# A nanobody against pyrroline-5-carboxylate reductase

The target is pyrroline-5-carboxylate reductase from Rhodobacterales.

Target sequence: MDIKSLLLVGCGKMGSALLDGWLDRGFPKDSIRIIEPFPSNWLKSQNISLNSPVDNFEPDYCVLAVKPQLIDEALGQICHLGYQKTIFVSIVAGTRFQKFETILGDHTPVVRAMPNTPAAIGKGISALVGNSNVRSEDLKKVELLLSAVGDTVRIDNEDLLDVVTGVSGSGPAYVFNLIETMIKAAVEEGLDGDVAEKLVISTVIGAGELARQSNDPPSQLRTNVTSPKGTTEAGLKYLMDKENGLEQLIARTIGAAVKRSRELGNG

Starting nanobody, numbered sequentially: EVQLVESGGGLVQPGRSLTLSCAASGSTFEGYITGWYRQAPGKQRELVAAIKDDIIKYADSVKGRFTISRDNAKNSIYLQMNSLRPEDTALYYCARDNEDDIWYDYWGQGTQVTVSS

Backbone model:
Amino acid sequence: MDIKSLLLVGCGKMGSALLDGWLDRGFPKDSIRIIEPFPSNWLKSQNISLNSPVDNFEPDYCVLAVKPQLIDEALGQICHLGYQKTIFVSIVAGTRFQKFETILGDHTPVVRAMPNTPAAIGKGISALVGNSNVRSEDLKKVELLLSAVGDTVRIDNEDLLDVVTGVSGSGPAYVFNLIETMIKAAVEEGLDGDVAEKLVISTVIGAGELARQSNDPPSQLRTNVTSPKGTTEAGLKYLMDKENGLEQLIARTIGAAVKRSRELGNG
Amino acid sequence: EVQLVESGGGLVQPGRSLTLSCAASGSTFEGYITGWYRQAPGKQRELVAAIKDDIIKYADSVKGRFTISRDNAKNSIYLQMNSLRPEDTALYYCARDNEDDIWYDYWGQGTQVTVSS
């Protein structure tokens, strides 16, 4: 790994998941400095530079993982890096390239990334996009940094990050709701609650993993397990109902989340 | 549903004091980063004070004049504002971190504080 120094600004839920992933991959603790005003006990126990002065520190990469309302304070602390070698990686929701370029300089390379909450267990997905100052080789290194917490995918432009938010950002909550409603339905059909929970969670995980591993699209996988006049066909009659089925519901769900994400930008 | 409701704002003369209150429903303040933010006309929202457990942070502009506190039994946080100045005029918001959404916190609607002769 060619990255020799890293500044992490913000080490809350997502920042700590990234840090933990980097440490698990053997990234040297001496190469990392952290700014976090409310450090967890876990962070304090890591013996990594915490809240030390950064006036004479010039990292290869600076990861911004603060809450959106704290971005101005965070940038004020490190704006001197904007005229140096540092490449900025922001996972801060709603803060667009223009703001970083205004504060850090027009020539500053910035990558925006949108991870999601399964990053905490290394099973996340991060979408990323760089401004015009980001070179291909640096984008690859940023992908490597983000791969510590899951998969990565590049997107074409900054405006698509609101769509990503509605899909993979909020997506875990949609899946948790599917799981809880399936458990409830299974209990109503007579299963013990603990048995229902195990059956449902294991089924969702297994089906997701099959979809990930398969060369077939999900529609084909669904067809493959649907025998004529079988139990699956009977259930899918409701789930795939054109008016009241999953397709219409998911379209409205994602549409609402995307709309809300756009409203929450700099708005 | 988590809701935050601020109260205690108003018009005061320079040098006077106000206490802002924020009550939470649907969840608790205990164990979360919570605090006060303000937005003056034409300016960006800025941190005033935040608290988690025993750790408190203040903006430099309010240190020594403002005090944040938390009452877990009443599920409330407070901002005691002493020695108010005209530059403290702003809409003051209560916020709590959102453990389930790593980007967006819970926010109140705000309470106006106006410091004027």

Every structure and every effect on binding described here is computed, not measured.

## CDR3 and the CDR2 flank

The first mutant is p.Lys57His + p.Ile102Gly + p.Trp103Glu. In the starting binder, Lys57 of CDR2 rests on the target's Pro37 and Phe38. In CDR3, Ile102 lies against target Lys13 and Met14, while Trp103 covers target Val92, Ala93, Met114 and Pro115.

The combination is predicted to be neutral, so the starting design remains the incumbent. The pose shifts, with His57 keeping target Phe38 and hydrogen bonding to target Glu73, while Gly102 and Glu103 only graze the surface around target Lys67. Losing two large hydrophobic side chains at no net cost suggests that their packing is either dispensable or compensated.

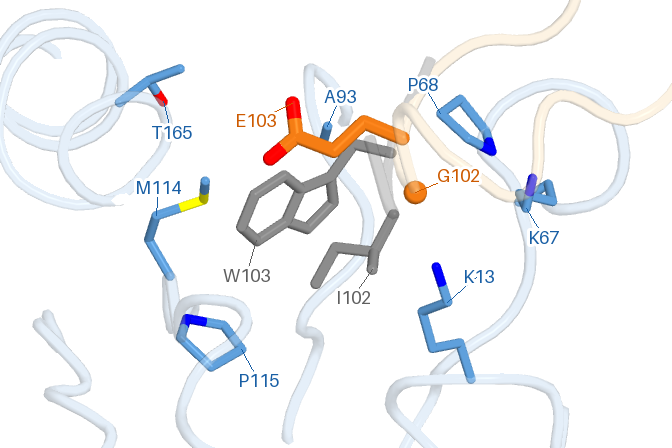
The p.Trp103Glu and p.Ile102Gly edits, with old side chains in gray, new ones in orange, and target residues including Lys13, Lys67, Ala93 and Met114 in blue. Throughout, dashed lines are the polar contacts of just the one model drawn; the description keeps to bonds found in a majority of the models.

Next comes p.Asp100Trp, at a CDR3 position where the aspartate just brushes target Thr117.

This edit is predicted to be beneficial, and Trp100 is carried forward. The indole makes the same glancing contact with Thr117 of the target, so the contacts do not explain the gain.

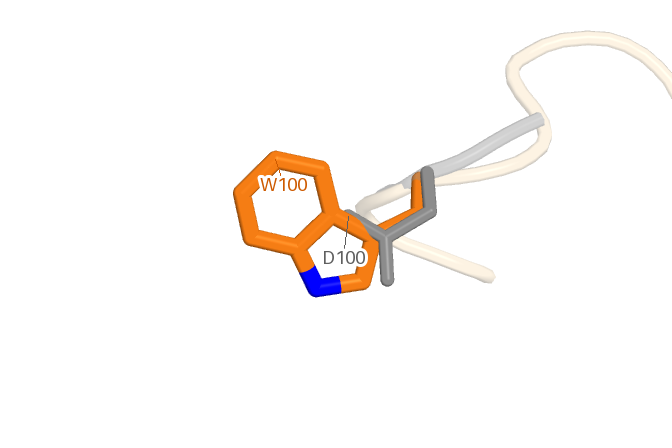
The p.Asp100Trp edit, with no target residue near enough to draw.

The mutant p.Ala50Lys + p.Asp101Ile + p.Tyr104Phe alters both loops. The binder's Ala50 sits against target Phe38, its Asp101 lightly touches target Lys67, and its Tyr104 nestles against target Pro68, Ala93 and Leu264.

The predicted effect is strongly deleterious, and the incumbent stays. The mutant cannot be placed reliably on the target, leaving no new contacts to read. A long, charged lysine may fit poorly where alanine meets an aromatic ring, but the three edits cannot be separated.

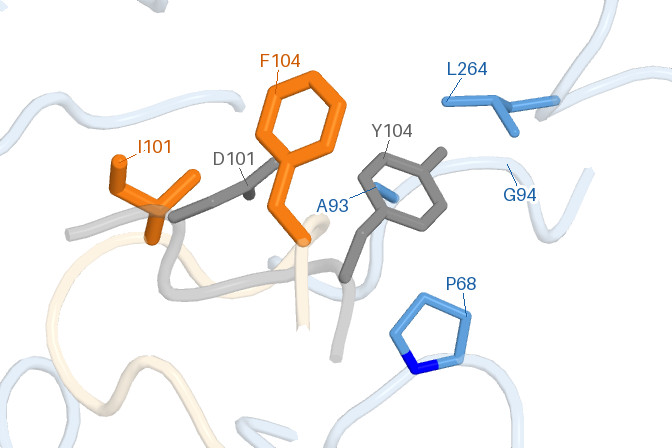
The p.Tyr104Phe and p.Asp101Ile edits, with target Pro68, Ala93, Gly94 and Leu264.

In p.Lys57His + p.Trp100Asp + p.Ile102Leu, position 100 returns to aspartate. The outgoing lysine contacts target Pro37 and Phe38, the tryptophan skims target Thr117, and the isoleucine meets target Lys13 and Met14.

This mutant is predicted to be deleterious and is set aside. His57 contacts target Phe38 and hydrogen bonds to target Glu73, and Leu102 lies on target Met14, Asn116 and Thr117. Asp100 has no lasting contact, and binder Tyr104 loses target Ala93. Removal of Trp100 is the likeliest cause, since that undoes the earlier gain, though the other edits may contribute.

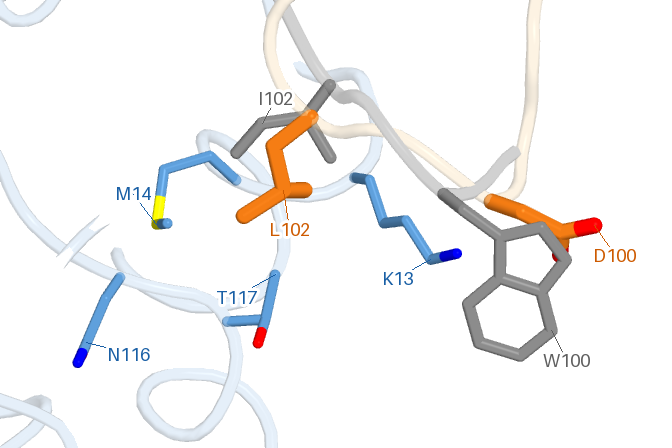
The p.Ile102Leu and p.Trp100Asp edits, with target Lys13, Met14, Asn116 and Thr117.

With p.Trp100Leu, a smaller hydrophobic side chain replaces the indole that skims target Thr117.

The change is predicted to be deleterious, so Trp100 stays. Leu100 finds no consistent partner. Elsewhere in the binder, Lys57 gains a salt bridge to target Glu73 and Trp103 reaches target Met14, while Tyr37 loses target Leu70. Both leucine and aspartate trail tryptophan, which suggests that size or ring shape matters here beyond simple hydrophobicity.

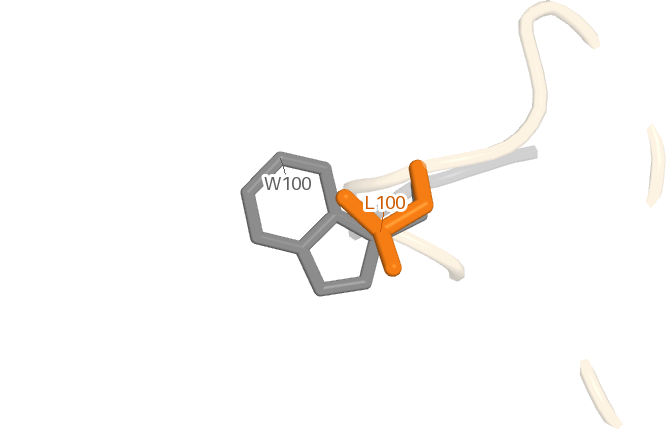
The p.Trp100Leu edit, with no target residue within drawing distance.

The mutant p.Ile33Trp + p.Ala50Leu + p.Tyr104Asn enlarges two binder residues that touch target Phe38, one in CDR1 and one in CDR2. It also removes the ring lying against target Pro68, Ala93 and Leu264.

Together these edits are predicted to be strongly deleterious, and none is kept. No trustworthy pose emerges. Crowding around target Phe38 and loss of the tyrosine's packing are both plausible causes.

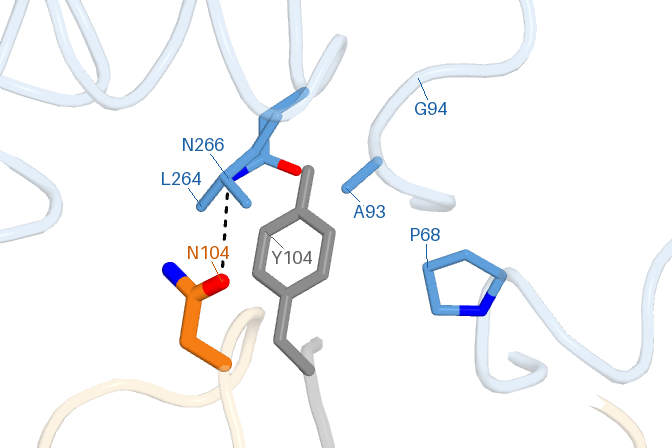
The p.Tyr104Asn edit, with target residues including Pro68, Ala93, Gly94 and Leu264.

## CDR3 between target Lys13 and Lys67

The single edit p.Ile102Lys puts a positive charge where isoleucine leans on target Lys13 and Met14.

It is predicted to be strongly deleterious, leaving the incumbent in place. Lys102 makes only a faint contact with target Pro68. The binder's Asn98 gains a backbone hydrogen bond to target Lys67, and its Trp100 settles on target Lys13 and Thr117, but its Tyr37 and Tyr104 lose target Leu70 and Ala93, respectively. Glycine at 102 is tolerated in the first mutant, so the trouble is probably a long cation near two target lysines, more than the absence of isoleucine.

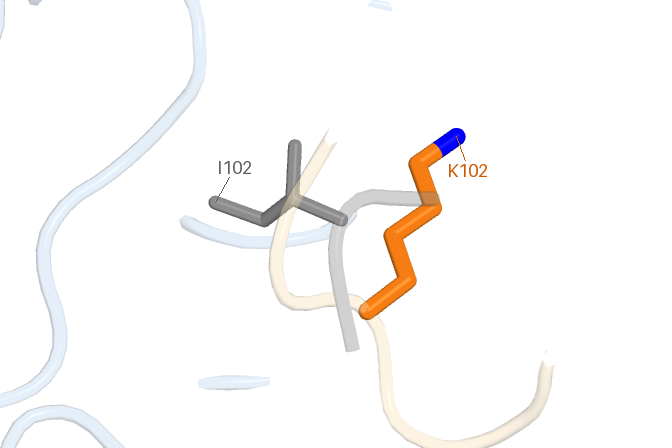
The p.Ile102Lys edit, with the old binder superposed on the new pose and no target residue near enough to draw.

In p.Asn98Asp, an acid of similar shape replaces a CDR3 amide that only just reaches target Lys67.

The edit is predicted to be deleterious and is dropped. Asp98 still only grazes that lysine, forming no salt bridge. Binder Trp100 gains contact with target Lys13, and binder Ile102 takes over from Trp103 against target Pro115. These small changes do not account for the loss.

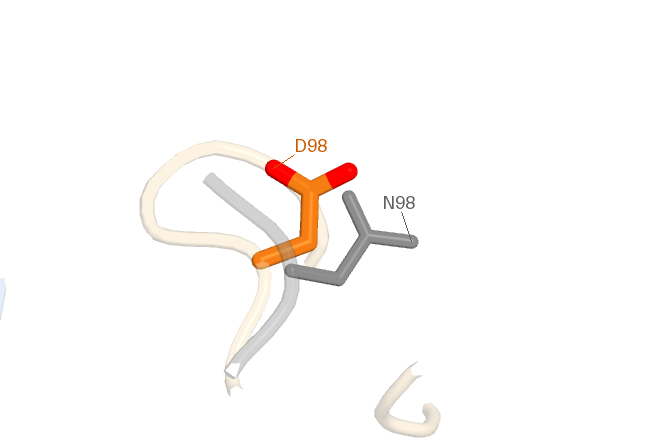
The p.Asn98Asp edit, with no target residue close enough to show.

The combination p.Lys57His + p.Ile102Gly + p.Trp103Glu now recurs on the Trp100 background. Here Lys57 touches target Pro37 and Phe38, Ile102 touches target Lys13 and Met14, and Trp103 covers target Ile91, Ala93, Met114 and Pro115.

This time it is predicted to be beneficial, and all three edits join Trp100 in the new incumbent. His57 keeps the lysine's two packing partners and hydrogen bonds to the backbone of target Pro37. Gly102 makes backbone-to-backbone hydrogen bonds with target Val66 and Ala93, and Glu103 makes a backbone hydrogen bond to target Lys67.

Unedited binder residues engage too. Trp100 now lies on target Lys13 and Met14, and framework Tyr37 hydrogen bonds to target Gln69. Asp101 bonds to the target backbone from Gly12 through Gly15, at the start of a helix, where free amide groups generally welcome a carboxylate.

Removing bulk at 102 and 103 probably lets the CDR3 main chain approach the target closely, although no single edit can take the credit. This design differs from the first mutant only at position 100, so the benefit appears to depend on Trp100.

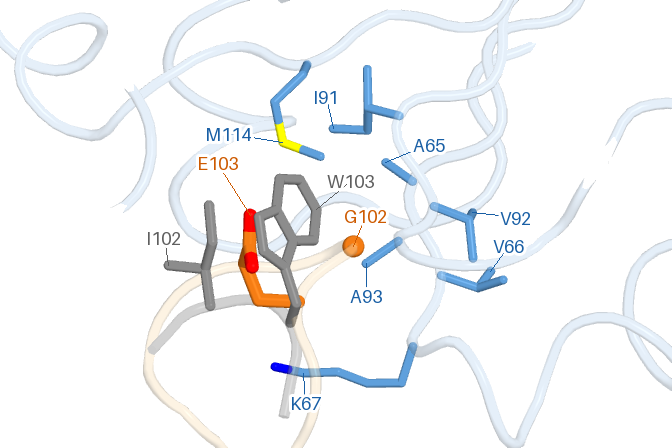
The p.Trp103Glu and p.Ile102Gly edits, with target residues including Val66, Lys67, Ile91, Ala93 and Met114.

## The target's Phe38 patch and Gly12 turn

Next is p.Ile51Leu + p.Ile55Thr + p.Asp101Ala. In CDR2, Ile51 is marginally in touch with target Phe38 and Ile55 rests against it. Asp101 holds the target backbone from Gly12 to Gly15 and also contacts target Ala65.

The mutant is predicted to be strongly deleterious and is not retained. Its placement is too uncertain to interpret. Alanine cannot reproduce the carboxylate's hydrogen bonds, which is a likely cause, but the CDR2 edits could also be responsible.

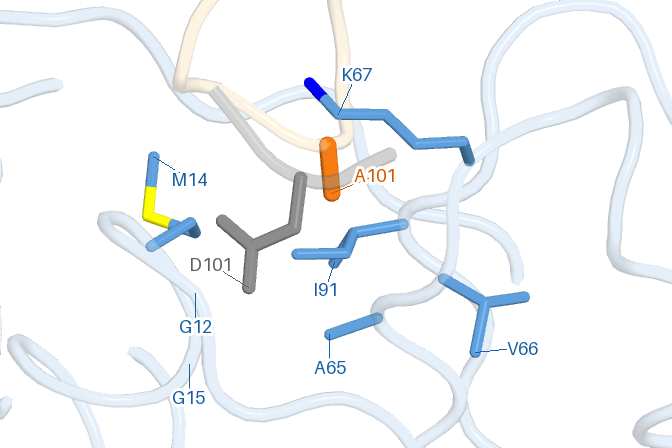
The p.Asp101Ala edit, with target residues including Gly12, Met14, Gly15 and Ala65.

The edit p.Ile51Pro changes only the CDR2 isoleucine at the fringe of target Phe38.

Its predicted effect is strongly deleterious, and Ile51 stays. Pro51 has no persistent target contact, and the binder's Ile33, Ala50 and Ile55 all lose target Phe38. Binder Leu47 meets that ring instead, and binder Asp53 bonds to the backbone of target Asn41. Proline restricts the main chain and lacks an amide hydrogen, so it may distort the segment that presents its neighbors to the target.

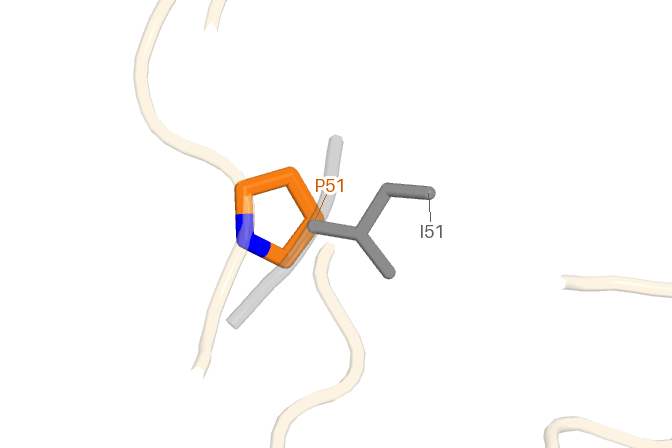
The p.Ile51Pro edit, with the old binder laid over the new pose and no target residue within drawing distance.

## Around target Lys67 and Gln69

In p.Asp105Phe, a ring replaces the CDR3 aspartate that forms a salt bridge with target Lys67 and a hydrogen bond with target Gln69.

This is predicted to be strongly deleterious, and the incumbent holds. Phe105 lies against target Lys67, Gln69 and Leu70 but can make neither polar interaction. Binder Tyr37 loses target Gln69, and binder Glu103 loses its backbone bond to target Lys67, although the binder's Asp97, Asn98 and Trp100 gain contacts. Added packing appears to be a poor substitute for this polar network.

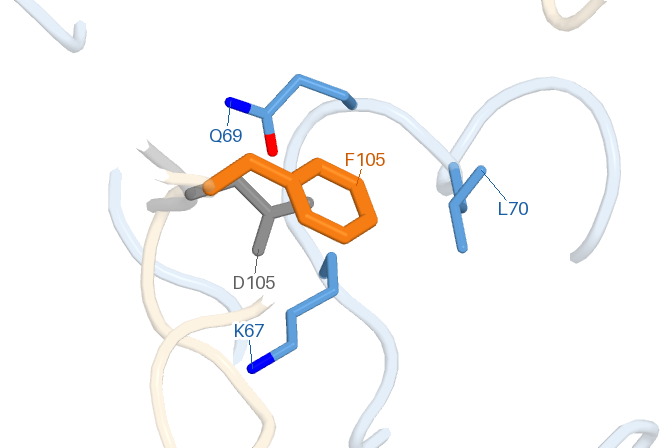
The p.Asp105Phe edit, with target Lys67, Gln69 and Leu70.

The mutant p.Trp100Phe + p.Asp101Ser + p.Glu103Trp changes the middle of CDR3. Trp100 contacts target Lys13, Met14 and Thr117, and Asp101 holds the target's Gly12 to Gly15 backbone. Both Trp100 and Glu103 make backbone hydrogen bonds to target Lys67.

The set is predicted to be strongly deleterious and is discarded. In a shifted pose, Phe100 merely brushes target Lys13 and Thr117, Ser101 has no stable partner, and Trp103 rests on target Met14 and Ala93. Binder His57 trades target Pro37 for Glu73. A short, uncharged residue at 101 and renewed bulk at 103 may unseat the loop, though their effects are not isolated.

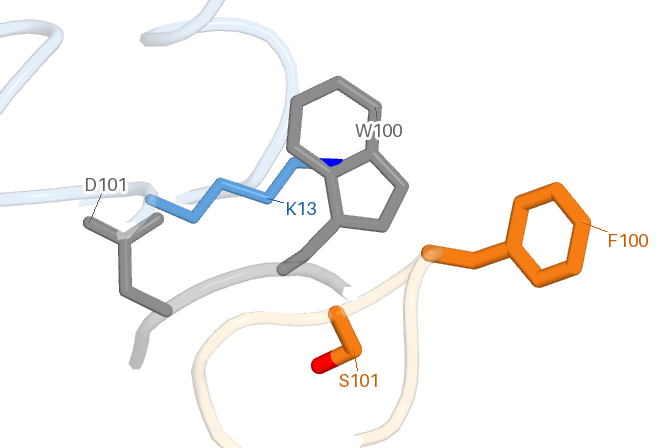
The p.Asp101Ser and p.Trp100Phe edits with target Lys13, the old binder superposed on the new pose.

In p.His57Val + p.Asp97Trp + p.Tyr104Phe, each outgoing residue has a polar contact. His57 bonds to the backbone of target Pro37, and Asp97 pairs with target Lys67. Tyr104 bonds to the backbone of target Gly94 while lying against target Pro68, Ala93 and Leu264.

The mutant is predicted to be strongly deleterious, so the incumbent is unchanged. No dependable pose is found. Losing three polar side-chain groups at once is a reasonable explanation, as is the added bulk at 97.

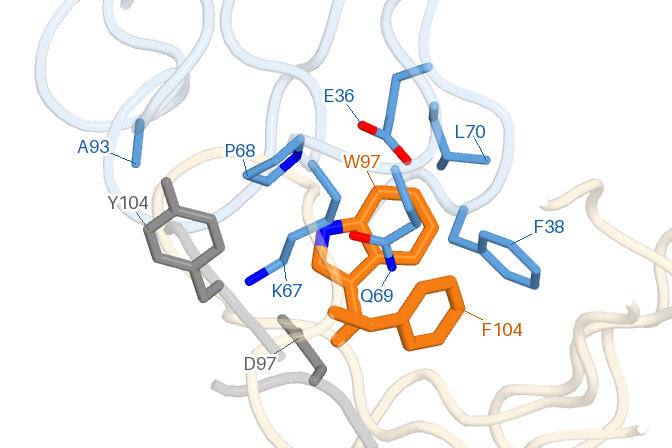
The p.Tyr104Phe and p.Asp97Trp edits, with the mutant laid onto the earlier pose and target residues including Phe38, Lys67, Pro68 and Ala93.

## The whole interface

The best design is p.Lys57His + p.Asp100Trp + p.Ile102Gly + p.Trp103Glu. Relative to the start, these edits together are predicted to be strongly beneficial, with moderate confidence in the modelled interface.

Final sequence: EVQLVESGGGLVQPGRSLTLSCAASGSTFEGYITGWYRQAPGKQRELVAAIKDDIIHYADSVKGRFTISRDNAKNSIYLQMNSLRPEDTALYYCARDNEWDGEYDYWGQGTQVTVSS

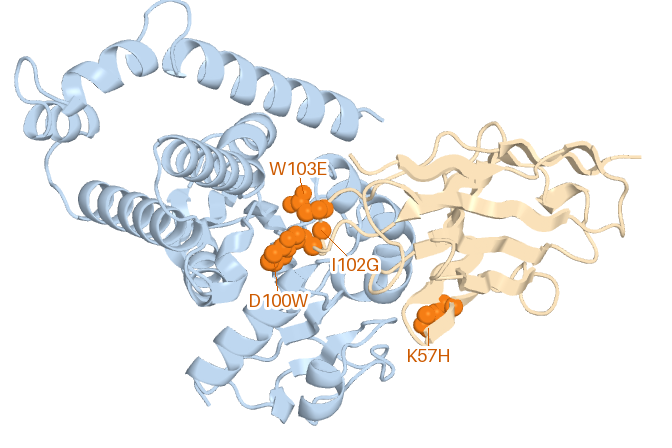
The final complex, with the target in pale blue, the binder in pale orange and the side chains that differ from the start as orange spheres.

The predictions favor a CDR3 that fits closely enough to hydrogen bond with the target's main chain. That means tryptophan at 100 against target Lys13 and Met14, aspartate at 101 at the start of the helix, and glycine at 102 followed by glutamate, a pair tested only together with His57. They also favor acids facing the target's lysines: binder Glu99 for target Lys13, and binder Asp97 and Asp105 for target Lys67.

Around this core, the favored binder keeps Tyr104 against target Pro68, Ala93 and Leu264, and framework Tyr37 and Trp107 against target Gln69. Target Phe38 is met by the binder's Ile33, Lys52, Ile55, His57 and small Ala50.

Single edits to the binder argue against proline at 51, aspartate at 98, leucine or aspartate at 100, lysine at 102 and phenylalanine at 105. The predictions also disfavor enlarging Ala50 or replacing Asp101 or Tyr104, though that evidence comes only from combined edits.